# Shaping a minibinder against YncA

The target is the N-acyltransferase YncA from Acetobacteraceae.

Target sequence: MADTASLLIRDATDADIPAIVEIVNHAIRNSTSMWETHETTIAARLEWLHSSQASGFPVLVAETPDGHVAGYSSWKTFRPFSGYRHTVEHSLYIAPAYKRRGIGSALLQALCDRAKTEGVHVMIAGITSTNIASRKLHERFGFQHGGLLPECGTKYGRWMDLLFLYRIMSVS

Starting minibinder, 66 residues: NAWEEAFERFMAEVRELAGGDEEFVERAYDMVVDEGAYSSDDLTREEIEEFFAESLARVRALLAAR

All structures and changes in binding described here are computed predictions, not experimental observations.

## Charged contacts and the end of helix 2

The first step, E4Y/D30E, ranks worse than the starting design, which remains the parent. In binder helix 1, E4 rests on target I132 and forms salt bridges with R135 and K136, while D30 in helix 2 pairs with target R140. Tyrosine removes one charge and glutamate moves the other outward. Either could be costly, but the variant cannot be placed reliably enough to tell.

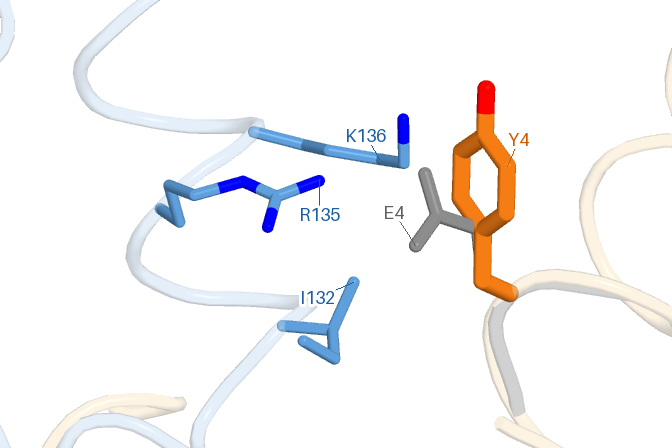
E4Y near target I132, R135 and K136, overlaid on the parent's pose, with the old side chain gray, the new one orange and target residues blue. Only one of the repeated predictions is pictured each time, with dashes for its possible hydrogen bonds; the text goes by what most predictions agree on, which may be fewer bonds.

A37M/S40T is predicted to weaken binding. Binder A37, at the end of helix 2, touches target Y93 and hydrogen-bonds through its backbone to S33. In the following loop, binder S40 bonds to the backbone of target T130. Both swaps add bulk, but their new contacts are uncertain and neither can be singled out.

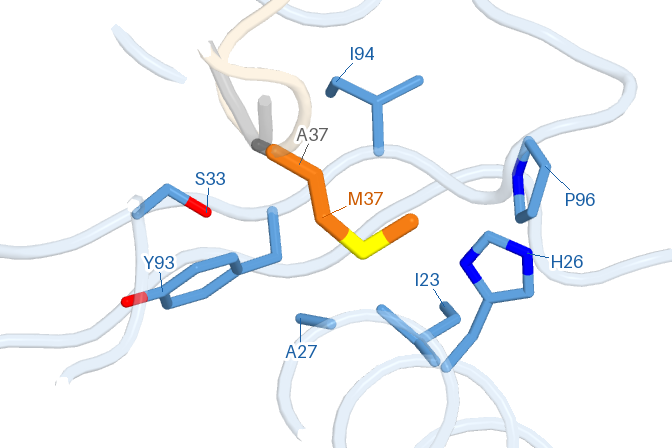
A37M among target residues including S33, Y93 and I94.

With D34N/E35A, the design is less likely to bind, by the model, and has no dependable pose. The parent's D34 accepts hydrogen bonds from the backbone of target G102 through S105, and its E35 lies against target K99. Backbone NH groups at the start of a helix, as here, welcome a negative charge, so neutral asparagine may be a poorer partner. Losing E35 could also matter.

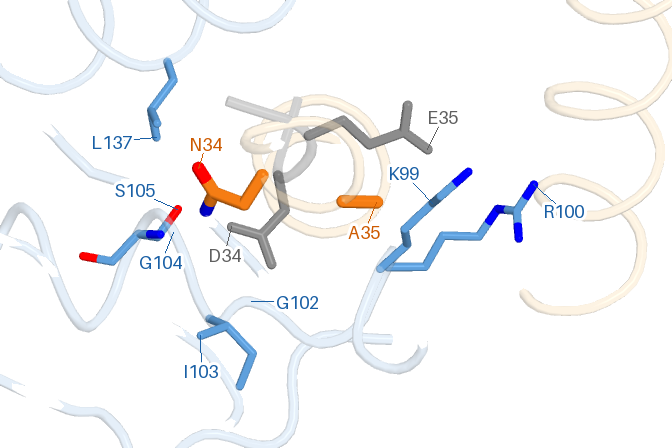
D34N/E35A overlaid on the parent's pose, beside target K99, R100 and G102 through S105.

## Around the target's N-terminus and the K136 helix

R27N/E54A ranks about the same as the parent and is not kept. In binder helix 2, asparagine only grazes target M1, where arginine had packed, and in helix 3, alanine gives up a salt bridge to target R100. Elsewhere, salt bridges to target K136 disappear while binder D34 gains a hydrogen bond to S105, so losses and gains may cancel.

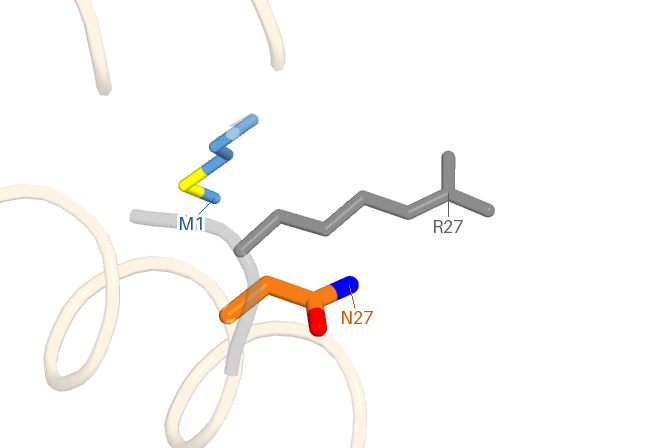
R27N next to target M1.

The pair R27A/A28H is predicted to be tolerated, without benefit, and the parent stays. Neither new side chain holds on to target M1, which binder R27 had leaned on and A28 had only brushed. Together with the previous step, this suggests that the contact made by R27 is dispensable.

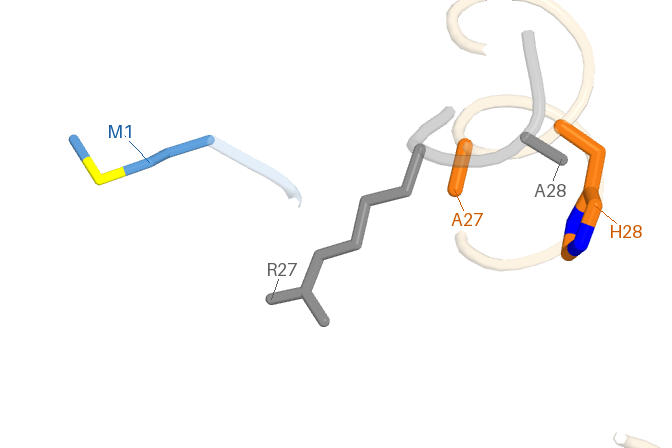
R27A/A28H with target M1.

W3M/S39H is predicted to destabilize the complex. Binder W3 covers target I132 and A133, while loop residue S39 hydrogen-bonds to target T32 and touches N131. The variant's placement is unresolved. Methionine may cover the nonpolar patch less well than a broad indole ring, or histidine may fit poorly where serine sat.

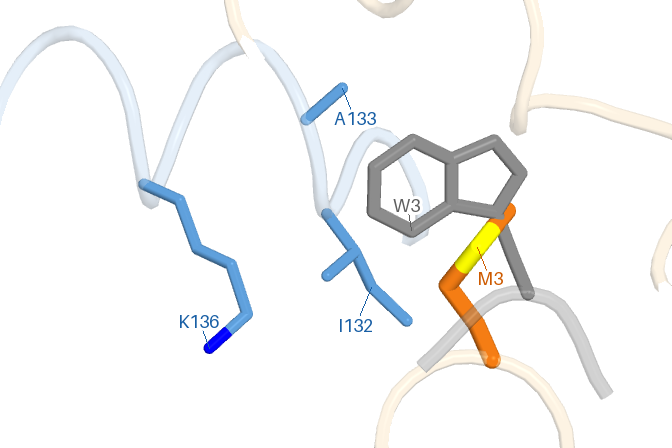
W3M beside target I132, A133 and K136.

R27Q/V33I leaves predicted binding about unchanged and is set aside. Glutamine lets go of target M1. In helix 2, isoleucine keeps valine's packing against target K136 and L137, though not A133, so this site appears to accept a slightly larger branched side chain.

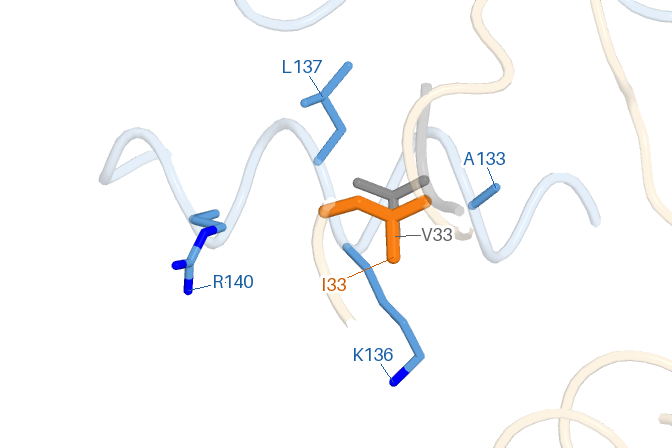
V33I facing target A133, K136, L137 and R140.

N1S/M31Q ranks worse, with no trustworthy arrangement of the two chains. Binder N1 hardly reaches target I132, whereas M31 in helix 2 lies against target M1 and R100. Trading that nonpolar side chain for an amide is a plausible cause, although the step does not separate the swaps.

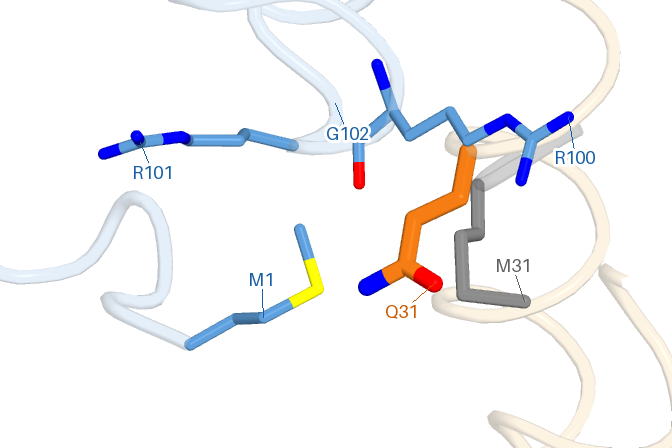
M31Q near target M1, R100, R101 and G102.

## The L92 and I94 patch and its surroundings

A37F/D41S is predicted to strengthen binding, and both swaps enter the parent. Where alanine touched target Y93 and S33, binder F37 nestles against L92, I94, S134 and L137, and its backbone bonds to N131. Binder S41 trades aspartate's hydrogen bond to target T130 for one to T32, while packing against T130 and N131. An aromatic ring on a largely hydrophobic patch is an appealing explanation, but the serine may share the credit. Methionine at 37 appeared in a losing pair, hinting that size alone is not enough.

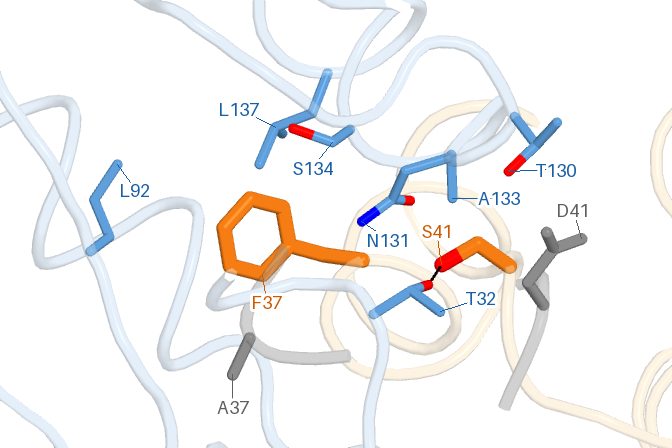
A37F/D41S with target T32, L92, T130, N131, S134 and L137, the old binder overlaid on the new pose.

Against this new parent, E54W/R58E is predicted to be damaging. In binder helix 3, E54 forms a salt bridge with target R100, and R58 puts a like charge near it. Reversing the charge at 58 might ease repulsion, but tryptophan removes the existing partner and adds bulk. Without a reliable pose, the balance is unclear.

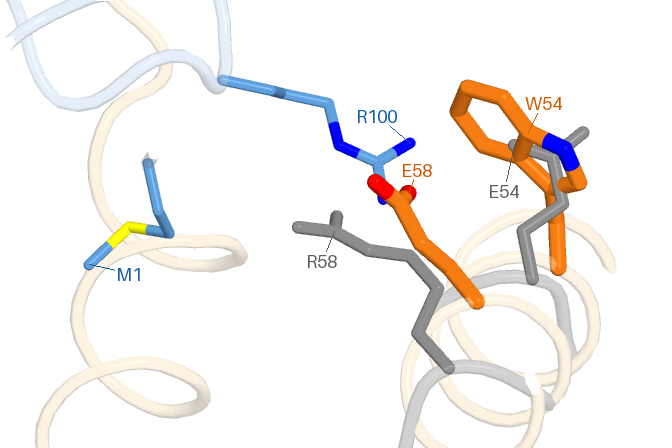
E54W/R58E near target M1 and R100.

F37M/Y38L ranks worse. Binder M37 keeps the contacts with target L92, S134, L137 and N131 but loses I94. Binder L38 touches target I94, as tyrosine did, and adds K99, while D34 loses a hydrogen bond to target S105. A flexible chain may fill the patch less well than a flat ring, which fits both steps with methionine at 37, though neither tests it alone.

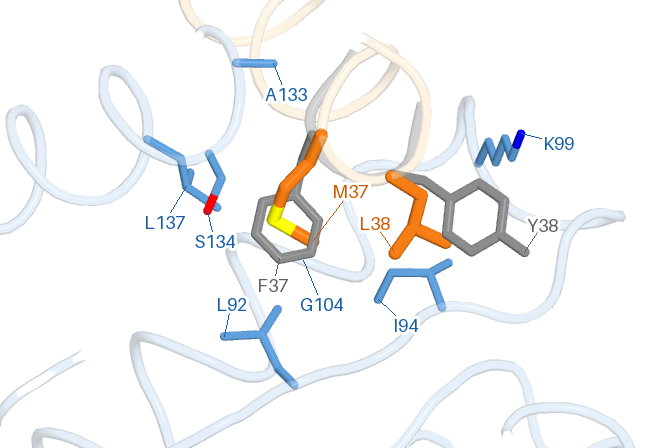
F37M/Y38L among target L92, I94, K99, S134 and L137.

## Helix 1 and the turn out of helix 2

E4A/F7W makes the design far less likely to bind, by the model, and leaves its position undefined. In the parent, E4 touches target I132 and pairs with R135, and F7 lies along target K136. Alanine cannot form the salt bridge, and the larger tryptophan might crowd the lysine.

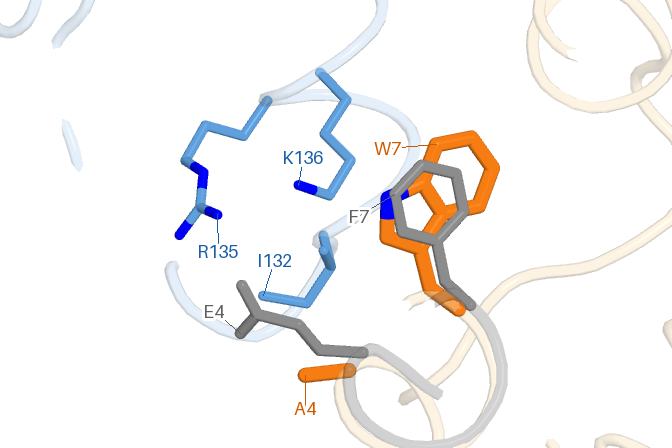
E4A/F7W overlaid on the parent's pose, with target I132, R135 and K136.

E4T/E35Q is predicted to weaken binding greatly. It neutralizes two binder acids, E4 opposite target R135 and E35, which in this parent forms a salt bridge with target R100. No new contacts can be assigned, but the result suggests that these basic surfaces favor acidic partners.

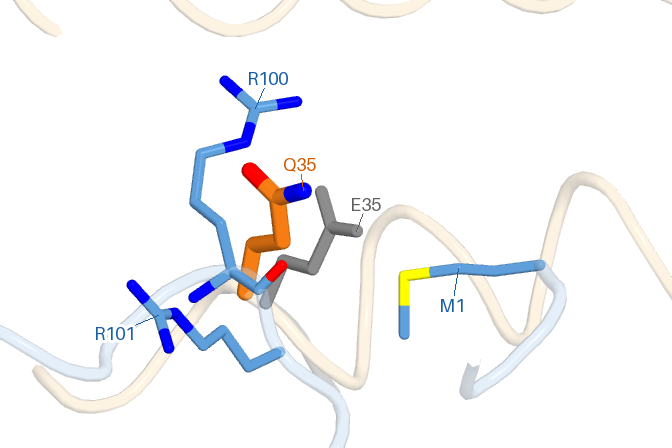
E35Q overlaid on the parent's pose, near target M1, R100 and R101.

G36W/Y38I is predicted to destabilize the complex, and no clear binding mode emerges. Binder G36 only skims target N131 and A133, and Y38 rests on target I94. There may be too little room for tryptophan where glycine sat, or branched isoleucine may suit the loop poorly.

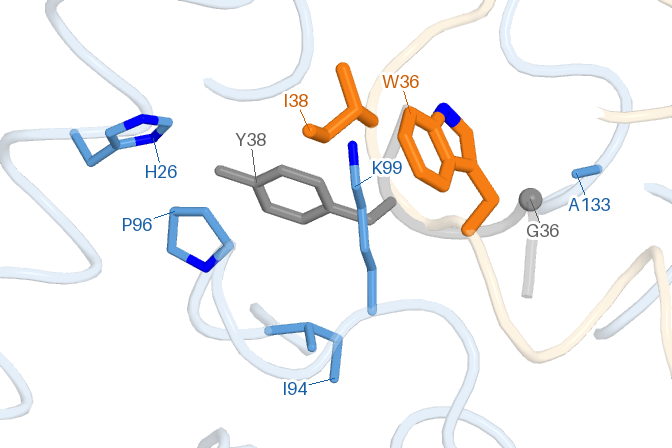
G36W/Y38I overlaid on the parent's pose, with target H26, I94, P96, K99 and A133.

## The target's arginines and the binder's loop

E26D/S55A ranks better and becomes the parent. In binder helix 2, E26 had been scarcely touching target R140, and the shorter D26 forms a salt bridge with it. Position 55 has no lasting target contact before or after. The gain may come from the better-placed carboxylate, from alanine's preference for a helix, or from both.

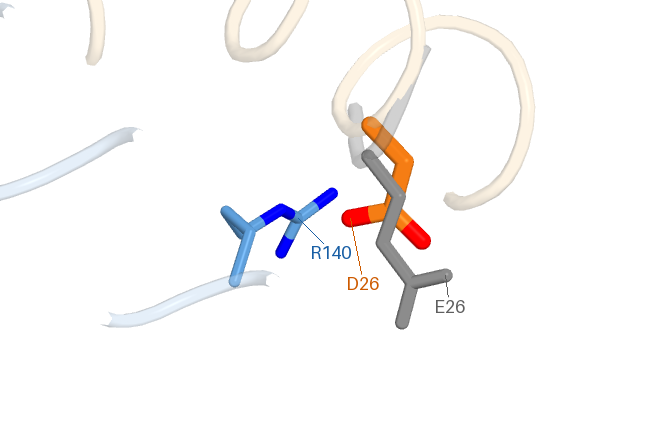
E26D opposite target R140.

N1T/Y38Q ranks far worse. In the current parent, N1 lies against target I132 and Y38 against target H26. The variant has no credible pose, so its contacts cannot explain the drop.

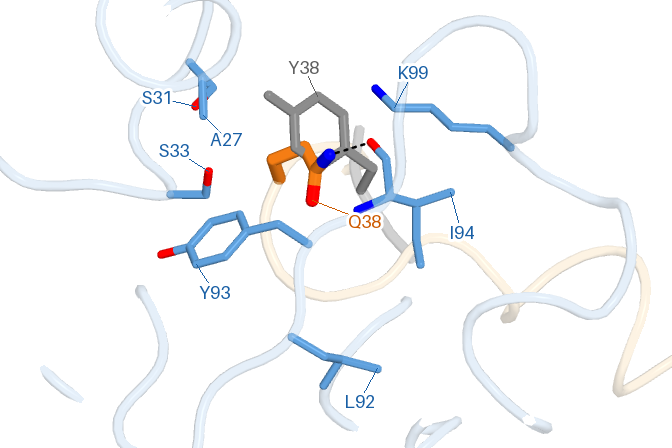
Y38Q with target residues including S33, Y93, I94 and K99.

Y38Q/E54D is predicted to be strongly advantageous, and both swaps are carried forward. Binder Q38 leaves tyrosine's contact with target H26 to lie against Y93 and hydrogen-bond to the backbone of I94, a natural role for an amide beside a strand. Binder D54 forms a salt bridge with target R100, which E54 no longer held steadily. Binder F37 also extends its packing to target G104 and A133, though D34 loses its bond to the I103 backbone.

The same Y38Q swap thus appears in a large loss and a large gain from one parent. Its companion evidently matters: N1T may be harmful, E54D helpful, or both.

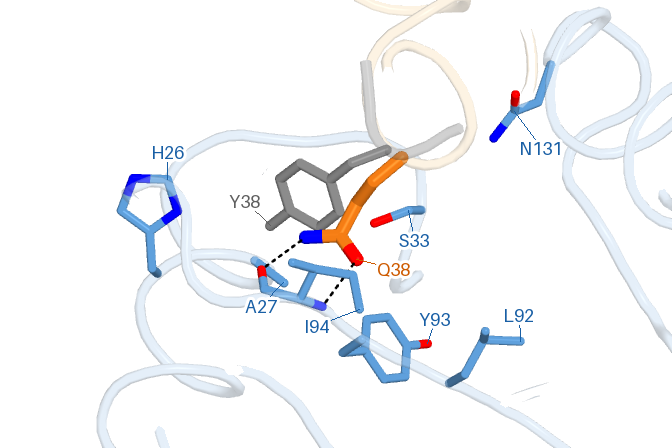
Y38Q with target residues including H26, Y93, I94 and N131.

E35R/S41A is predicted to weaken binding. Binder R35 still touches target R100 and adds a hydrogen bond to its backbone, but brings positive charge to a basic site. Binder A41 stays against target T130 and N131 but lacks the hydroxyl that bonded to T32, and F37 loses target G104 and A133. Any of these changes could outweigh the new bond.

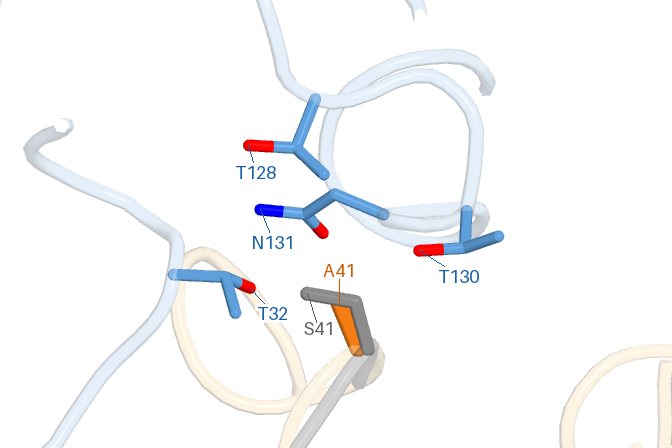
S41A beside target T32, T128, T130 and N131.

With E4L/M31Y, binding is far less likely, by the model, and the pose is uncertain. Leucine cannot replace the salt bridges from binder E4 to target R135 and K136, and tyrosine puts a rigid ring where binder M31 met target M1. Every variant lacking E4 ranks worse, which points to its charge, although each carries a second swap.

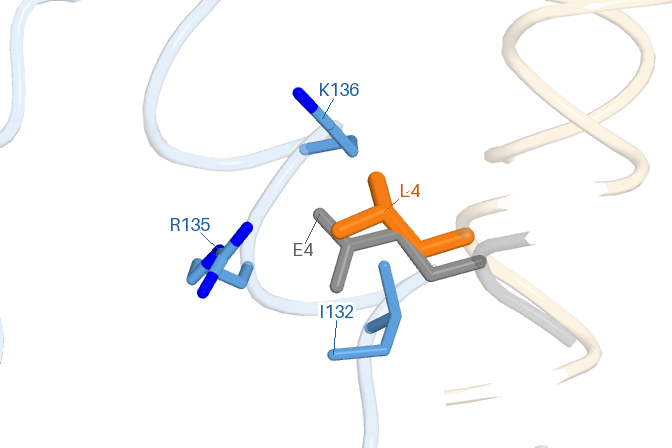
E4L near target I132, R135 and K136.

## The whole interface

The best design carries E26D/A37F/Y38Q/D41S/E54D/S55A. It ranks far better than the start, and its interface is predicted with confidence.

Final sequence: NAWEEAFERFMAEVRELAGGDEEFVDRAYDMVVDEGFQSSSDLTREEIEEFFADALARVRALLAAR

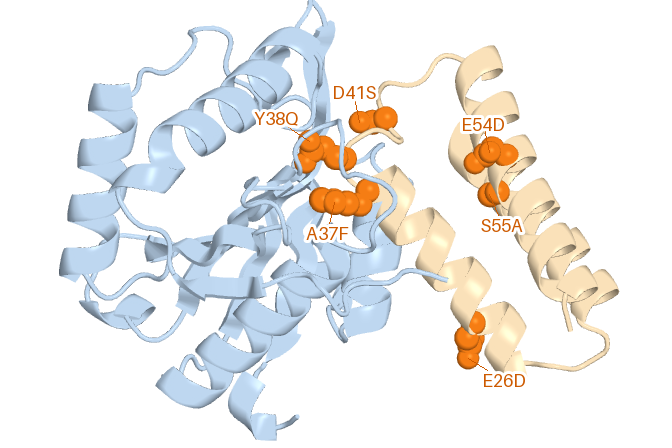
The final complex, with the target pale blue, the binder pale orange and side chains that differ from the start as orange spheres.

The predictions favor a hydrophobic center surrounded by acidic and hydrogen-bonding groups. At the center, binder position 37 does best as phenylalanine against target L92, I94 and L137, with valine or isoleucine at 33 nearby. The binder's aromatic W3 and F7 cover target I132 and K136.

Around this center, the favored binder offers acids to the target's basic residues: E4 and E8 to the R135 and K136 pair, D26 and D30 to R140, and D54 to R100. Binder D34 caps the target helix that follows G102. In the binder's loop, modest polar side chains are preferred, with Q38 bonding to the target's I94 backbone, S40 to N131, and S41 and D42 to T32.

Binder position 27 appears free to vary. The predictions discourage removing the acids at 4, 34 and 35, replacing M31, using methionine at 37, dropping the hydroxyl at 41, or introducing tryptophan at 7, 36 or 54. Because all swaps come in pairs, each of these single-position preferences remains an inference.